# A nanobody against putative uridine kinase C227.14

The target is putative uridine kinase C227.14 from Schizosaccharomyces pombe.

Target sequence: MALQVDAPDVSSYDELYNRAVELLKHQQRVLIGLAGGPGSGKSTLCAILAKAWNERFGSEIVKIIPMDGFHYSLEELDRFDNPEKARALRGAEWTFDADLFYSLVRLMKKITDRELYAPSFDHAIGDPVVDDICVEPKNRILIFEGNYLLLNKPPWSDACKLYDIKAYLPVEHSVARARVAHRHLVSGLCATEEEAIERTDRNDMINLTFVEKNMVTPDIVLQQLRLKTVKTSSL

Starting nanobody, numbered sequentially along the chain: QWQLVESGGGLVQAGGSLRLSCTASGFTFRRYYMGWYRQTAGNEREWVAFITWGGKTIYADSVKGRFTISRDNAKNTVYLQMNSLKPEDTAVYYCATIPEPGDYDYWGQGTPVTVSS

Predicted structure:
């Protein structure tokens, strides 16, 4: 007898997949810029899509490059004019090394025939890890994901000229606020729900509003991930 | 304006070694991959080696195991140690940023390497 479980409904994103695969008929590599503000669920969505699409294709054709690897390090933030403010407001656009991000996007667009490397962010360390993500020629679809990928401000806007597909994942503010505050509690960044909400309002919700008011027009507006009931075989 | 200046080339016997240097100025060196390319007369430039801003190295199959790329960010310098040289390594060697700092390619004069049999 088959078991019924809830699973992510990835079929809602078939338009994005089909556009990327169609482009692969004419070019070695397809770059997707996938933006969403804090609390949008973009990282979770990207991970689910990459797994599903790699299974569907039969190889690791998709590689995710998160923008969070391009945070300025804590050491770099300590060299800012107001280091206490820079640390407190980490996650704001100006706390990312946008020029280095743009350099990577240019690199990945231009060079497709050898392995290359991108930084990641280690949440346990609280800092970027250089050269942690390996991008290989077989990774023909690169999904860059982050808050500011579609921001209408150089050099983010210059990177937008290089994405083959610009995708945006919107989120209702009340949903984003609840998600981010919960994350702050679970991670231990905040000790109480009230502290977590205050921090969310002071930082993350400002960043969300900034993105919403200052972005280029996306090619595709994505829907929030939904679950569907599927049947599985008993093993 | 930014510059890349190659040096260290010369004439060497097969099986010998050379060390090339490239000094950069006019841009933020640490923000770029650095690489070596080579070119023979009448042919397109071919890549030889890349080094990431974090120090990982990537080599063309033809030089893997014989050449070593390195960088010194404090001196804005990239190096290519070439060991076990073969006559087919004869070329003009160029360093480059990857990608270029602006919207255009920049190539220095290069440093010629001749490997005699």
């Amino acid at each position: 007898m088959a078991l019924q479980v809830d699973a992510p409904d990835v079929s809602s994103y078939d338009e994005l997949y089909n556009r990327a695969v169609e482009l692969l008929k004419h070019q070695q590599r397809v770059l997707i810029g996938l933006a969403g503000g804090p609390g949008s669920g973009k990282s979770t969505l990207c991970a689910i899509l990459a797994k599903a699409w790699n299974e569907r294709f039969g190889s690791e054709i998709v590689k995710i490059i998160p923008m969070d690897g391009f945070h300025y390090s804590l050491e770099e933030l300590d060299r800012f004019d107001n280091p206490e403010k820079a640390r407190a407001l980490r996650g704001a656009e100006w706390t990312f090394d946008a020029d280095l991000f743009y350099s990577l996007v240019r690199l990945m667009k231009k060079i497709t025939d050898r392995e290359l490397y991108a930084p990641s962010f280690d949440h346990a360390i609280g800092d970027p890890v250089v050269d942690d993500i390996c991008v290989e020629p077989k990774n023909r679809i690169l999904i860059f994901e982050g808050n500011y990928l579609l921001l209408n401000k150089p050099p983010w806007s210059d990177a937008c000229k290089l994405y083959d597909i610009k995708a945006y994942l919107p989120v209702e503010h009340s949903v984003a606020r609840a998600r981010v505050a919960h994350r702050h509690l679970v991670s231990g960044l905040c000790a109480t729900e009230e502290e977590a909400i205050e921090r969310t309002d002071r930082n993350d919700m400002i960043n969300l509003t900034f993105v919403e008011k200052n972005m280029v027009t996306p090619d595709i507006v994505l829907q929030q991930l939904r679950l569907k009931t599927v049947k599985t075989s008993s093993l | 304006q930014w510059q890349l200046v190659e040096s260290g080339g010369g004439l060497v016997q097969a099986g010998g070694s050379l060390r090339l240097s490239c000094t950069a100025s006019g841009f933020t060196f640490r923000r770029y991959y650095m690489g070596w390319y080579r070119q023979t007369a009448g042919n397109e430039r071919e890549w030889v080696a890349f080094i990431t801003w974090g120090g990982k190295t990537i080599y063309a199959d033809s030089v893997k195991g014989r050449f070593t790329i390195s960088r010194d960010n404090a001196k804005n310098t990239v190096y290519l140690q070439m060991n076990s040289l073969k006559p087919e390594d004869t070329a003009v060697y160029y360093c480059a940023t990857i990608p270029e700092p602006g919207d255009y390619d920049y190539w220095g004069q290069g440093t010629p390497v001749t490997v005699s049999s």

All structures and binding effects described here are computed predictions, not measurements.

## CDR2 and CDR3

What happens when the starting binder takes F50->L in CDR2 and E100->W in CDR3?

Result: The pair is predicted to be tolerated, with no gain, so the starting design remains the current lead. Binder F50 rests against target I111 and R114, whereas the smaller leucine only grazes target R114 and L116. Binder W100 keeps the backbone hydrogen bond to target R106 but cannot form glutamate's salt bridge with target K110. The contacts do not explain why these losses cost so little.

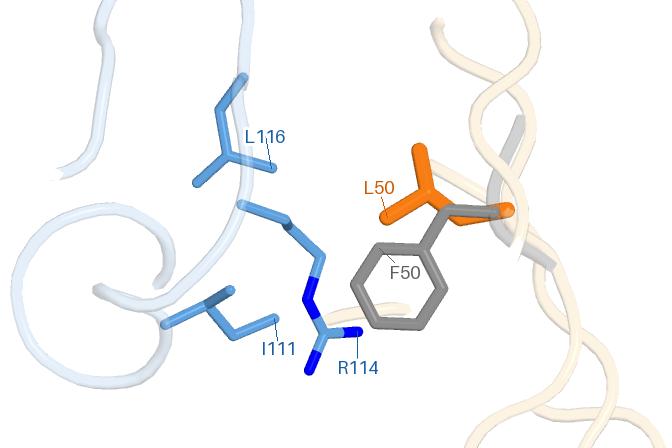
F50->L near target I111, R114 and L116, with the old side chain gray, the new one orange and target residues blue. In every panel, a dashed line is a polar contact in that particular model; a bond that most other predictions lack is treated as absent in the text.

How do A96->V and T97->A, at the base of CDR3, affect the design?

Result: This variant scores above the starting design and becomes the current lead. Neither position has a steady contact with the target, before or after. An effect on loop shape is possible, but neither mutation can be credited alone.

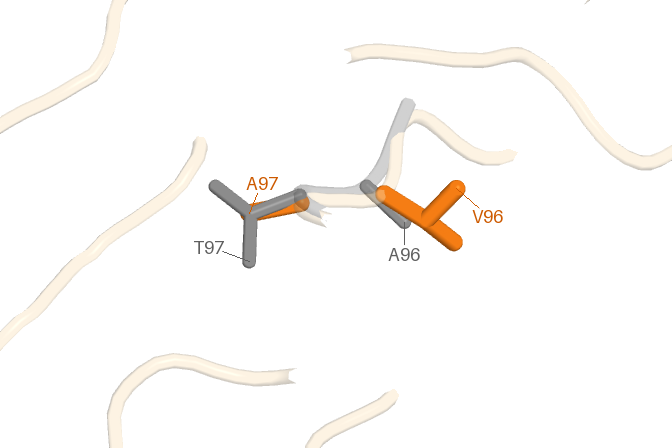
A96->V and T97->A, with no target residue close enough to draw.

## The three CDR loops around target L100

What follows from combining R31->Y, G54->W, G55->Y and E100->V?

Result: The variant is expected to be a weaker binder than the current lead and is set aside. In CDR1, binder Y31 still touches target D99 and L100, but loses arginine's salt bridges to target D97 and D99. Binder R30 also loses its bridge to target D97. Binder V100 gives up the bridge to target K110, although binder D105 forms one instead. Binder W54 trades a backbone hydrogen bond to target D131 for packing against target L100, P119 and V130, while binder Y55 finds no steady partner. Lost charge pairing is a plausible cause, though the four mutations cannot be separated.

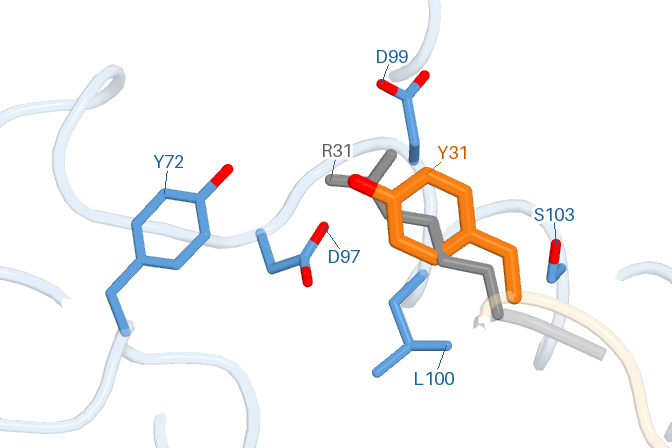
R31->Y beside target Y72, D97, D99, L100 and S103.

Where do Y33->W, W53->L and V96->A leave the binder?

Result: It scores about level with the current lead, which is kept. Binder W33 retains contact with target L107 and L116, and leans on target Y117 where the tyrosine hydrogen-bonded to that residue's backbone. Binder W53 lies against target L100 and L104, while leucine makes only glancing contacts. Binder R30 and R31 lose some contacts, and binder E100 gains a salt bridge with target R106, which may partly compensate.

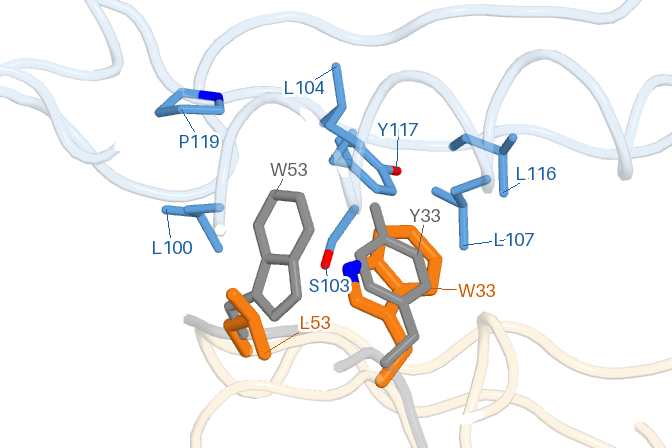
Y33->W and W53->L among target L100, L104, L107, L116 and Y117.

What is the effect of R31->N in CDR1 with P99->T in CDR3?

Result: The pair is predicted to be severely damaging and is dropped. In the current lead, binder R31 pairs with target D97 and D99, and binder P99 sits against target S103, R106 and L107. The variant cannot be placed reliably on the target, so its contacts are unknown. Asparagine lacks arginine's reach and charge, and threonine lacks proline's rigidity; either loss or both could matter.

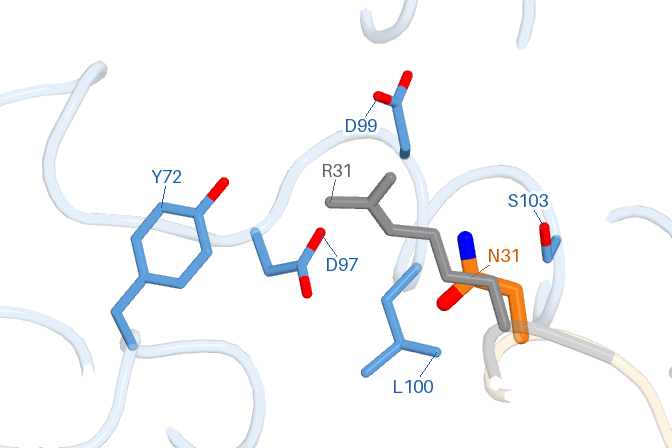
R31->N with target Y72, D97, D99, L100 and S103.

How does a variant carrying W53->F, I58->H, V96->A and Y106->H fare?

Result: It is expected to be a stronger binder, and all four mutations enter the current lead. Binder F53 covers target L100 and L104 as tryptophan did, so a smaller aromatic ring seems sufficient for these leucines. Binder H58 keeps isoleucine's contact with target E115 but not target Y117, and binder F50 and T52 lose some packing. Binder positions 96 and 106 have no steady target partner. These contacts do not account for the gain.

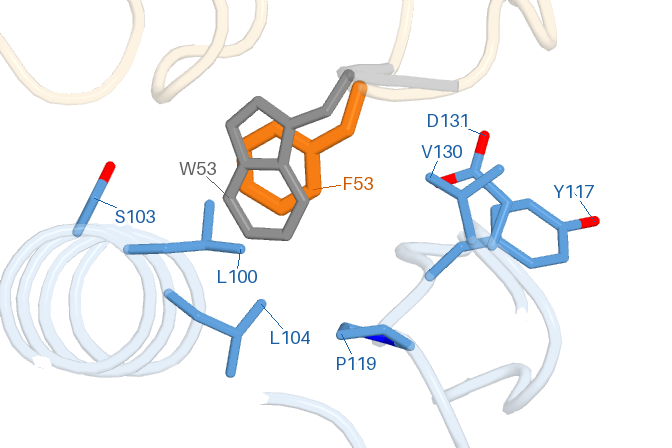
W53->F near target L100, S103, L104 and P119.

What do R31->H and P101->Y do together?

Result: They put the variant's score below the current lead's, and neither is kept. Binder H31, probably neutral, hydrogen-bonds to target D97 but makes neither of arginine's salt bridges. Binder Y101 packs against and hydrogen-bonds to target R106, which proline only skimmed. Meanwhile, binder E100 exchanges its salt bridge with target K110 for a backbone hydrogen bond and loses its bond to target R106. The lost charge pairs may outweigh the new contacts.

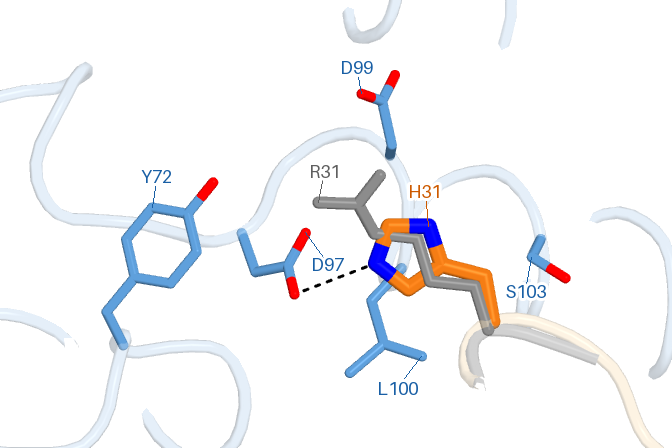
R31->H beside target Y72, D97, D99, L100 and S103.

How does the binder respond to R31->K with G102->Q?

Result: The combination is predicted to be damaging, so the current lead stands. Binder K31 keeps the salt bridge to target D97 and packing against target L100, but loses target D99 and the backbone hydrogen bond to target S103. Binder R30 also loses its salt bridge. Binder Q102 has no steady contact where glycine brushed target R106, although binder D103 now engages target Y102 and R106. Arginine's broad charged group may span the two aspartates better than lysine's amine, but the second mutation leaves this uncertain.

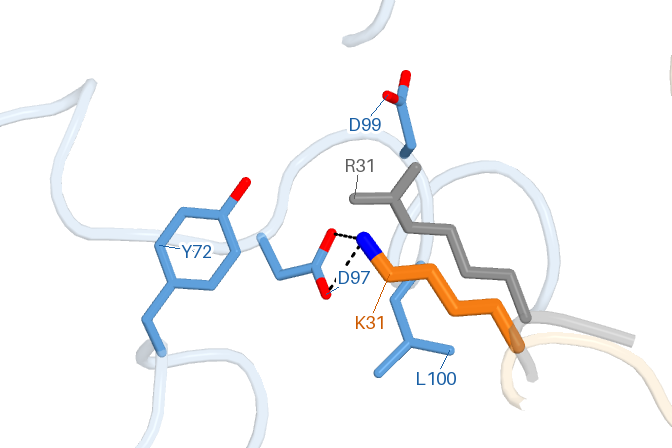
R31->K beside target Y72, D97, D99 and L100.

## The edge of CDR2 and the framework

What comes of H58->Q in CDR2 with the framework mutations A14->P and P87->A?

Result: The set is predicted to be tolerated but brings no advantage, and the current lead is unchanged. Binder Q58 replaces histidine's packing against target E115 with a hydrogen bond to that residue's backbone, and binder F50 regains target I111. Neither framework position engages the target.

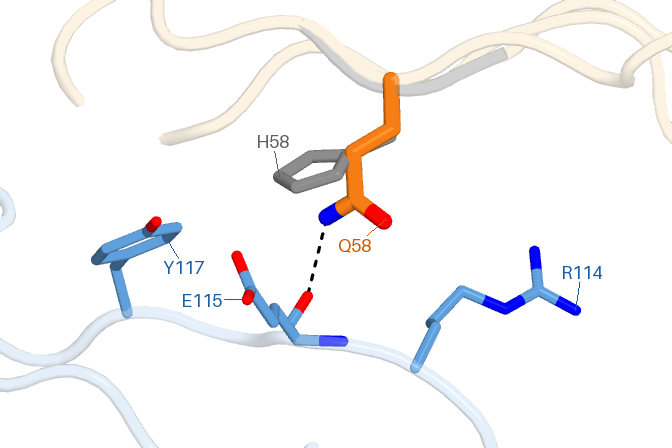
H58->Q near target R114, E115 and Y117.

What if H58->Q comes with T77->S and P112->L in the framework?

Result: This variant scores slightly above the current lead and replaces it. Binder Q58 again bonds to the backbone of target E115, and neither framework position makes a steady contact. Because the same glutamine appears in the preceding, neutral variant, the small gain cannot be assigned to that bond.

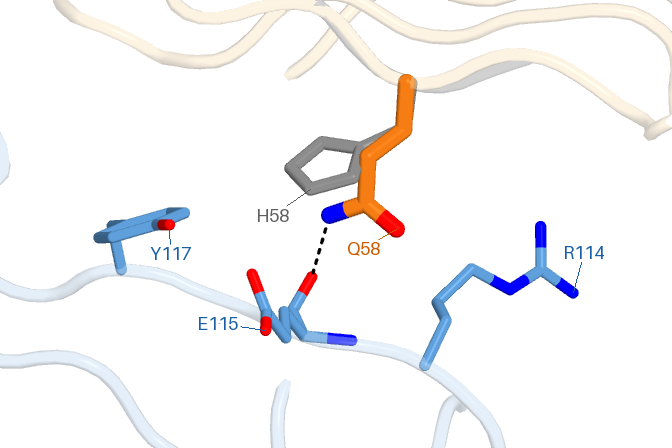
H58->Q alongside target R114, E115 and Y117.

What does the framework reversion S77->T do alone?

Result: Predicted binding is essentially unchanged, and the current lead keeps S77. Neither small hydroxyl side chain has a steady target contact, and the two appear interchangeable here.

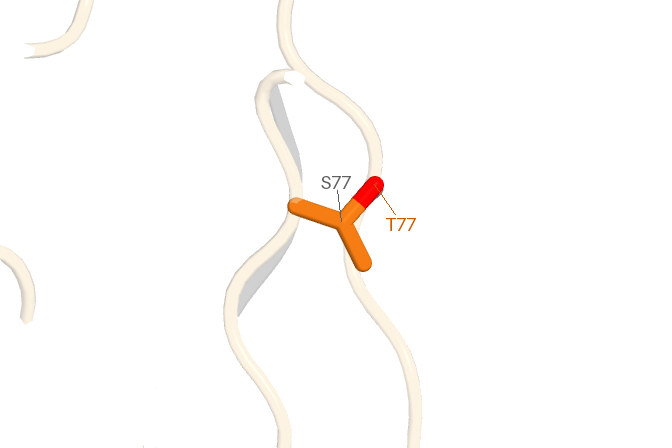
S77->T, with no target residue near enough to draw.

How do the reversions Q58->I and L112->P compare with the current lead?

Result: Together they are predicted to be advantageous, and both are carried forward. Binder I58 gives up the backbone hydrogen bond and packs against target E115 and Y117. Binder F50 gains target I111 and binder T52 gains packing with target Y117 and D131, while binder G54 loses its bond to target D131. A branched hydrophobic side chain may seat CDR2 better, although binder P112 could contribute without touching the target.

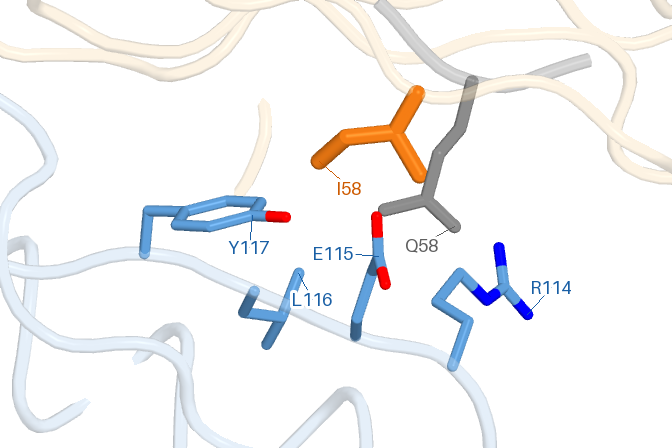
Q58->I near target R114, E115, L116 and Y117.

## Within the CDR3 and CDR2 loops

What is the effect of P99->Y alone?

Result: The variant scores far below the current lead and is discarded. Binder P99 fits against S103, R106 and L107 on a target helix. Tyrosine instead packs farther along, against target K110 and I111, and makes a backbone hydrogen bond to target R106. Binder F50 and T52 lose packing despite new contacts elsewhere. Both variants that replace this proline fare very poorly, suggesting that its compact ring or backbone constraint matters.

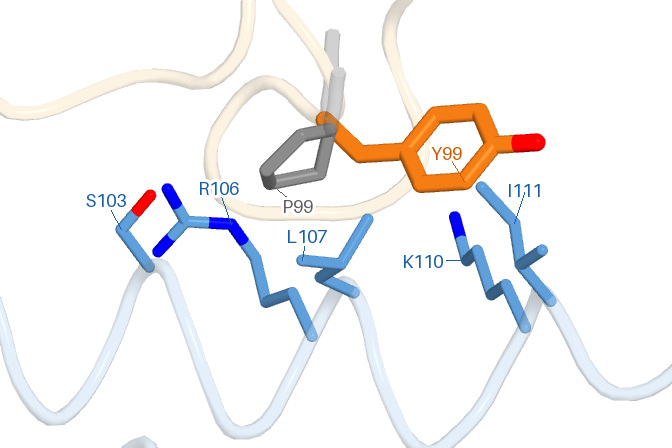
P99->Y beside target S103, R106, L107, K110 and I111.

What happens with G55->K in CDR2?

Result: The mutation is predicted to be tolerated, without benefit, and is not adopted. Like glycine, binder K55 only brushes target D131, forming no salt bridge despite the opposite charges. A backbone hydrogen bond to target D131 passes from binder K56 to binder G54, and binder T52 loses its packing there.

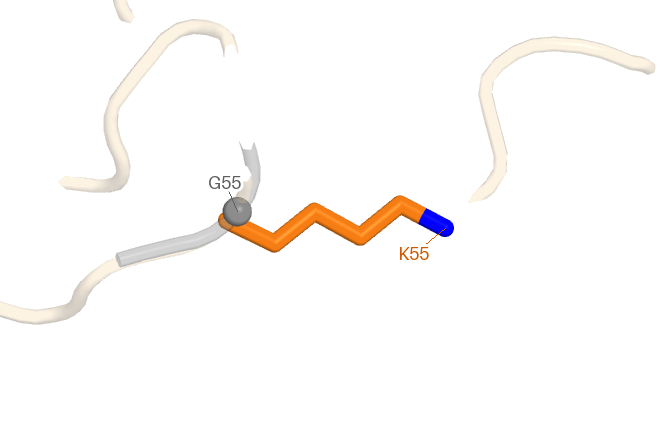
G55->K, with no target residue close enough to draw.

## The whole interface

The best design overall is the variant produced by Q58->I and L112->P. It scores far above the starting design, and its interface is predicted with confidence. Its net mutations are W53->F, T77->S, T97->A and Y106->H. Only F53 among them contacts the target steadily, so direct contacts leave much of the gain unexplained.

Final sequence: QWQLVESGGGLVQAGGSLRLSCTASGFTFRRYYMGWYRQTAGNEREWVAFITFGGKTIYADSVKGRFTISRDNAKNSVYLQMNSLKPEDTAVYYCAAIPEPGDYDHWGQGTPVTVSS

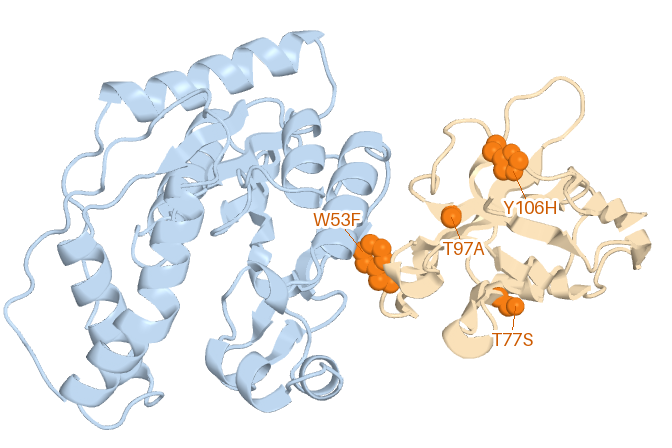
The final complex, with the target pale blue, the binder pale orange and side chains that differ from the start as orange spheres.

## What this target wants from a binder

The predictions favor a hydrophobic center flanked by charge pairs. Binder R30 and R31 meet the acidic patch of target D97 and D99, while binder E100 pairs with target K110, though that bridge appears dispensable in one variant. Aromatic binder residues Y33, F50 and F53 cover target L100, L104, L107, I111 and L116, with some latitude in side chain size. Binder I98 and the compact P99 fit the target helix, binder T52 and K56 hydrogen-bond to target D131, and hydrophobic binder I58 lies against target E115 and Y117.

The predictions argue most clearly against replacing binder P99. They also favor keeping arginine at binder position 31, since every variant lacking it scores lower, although each carries other mutations. Bulkier side chains that add contacts bring no reliable predicted benefit, so they are best avoided where they would displace these two residues.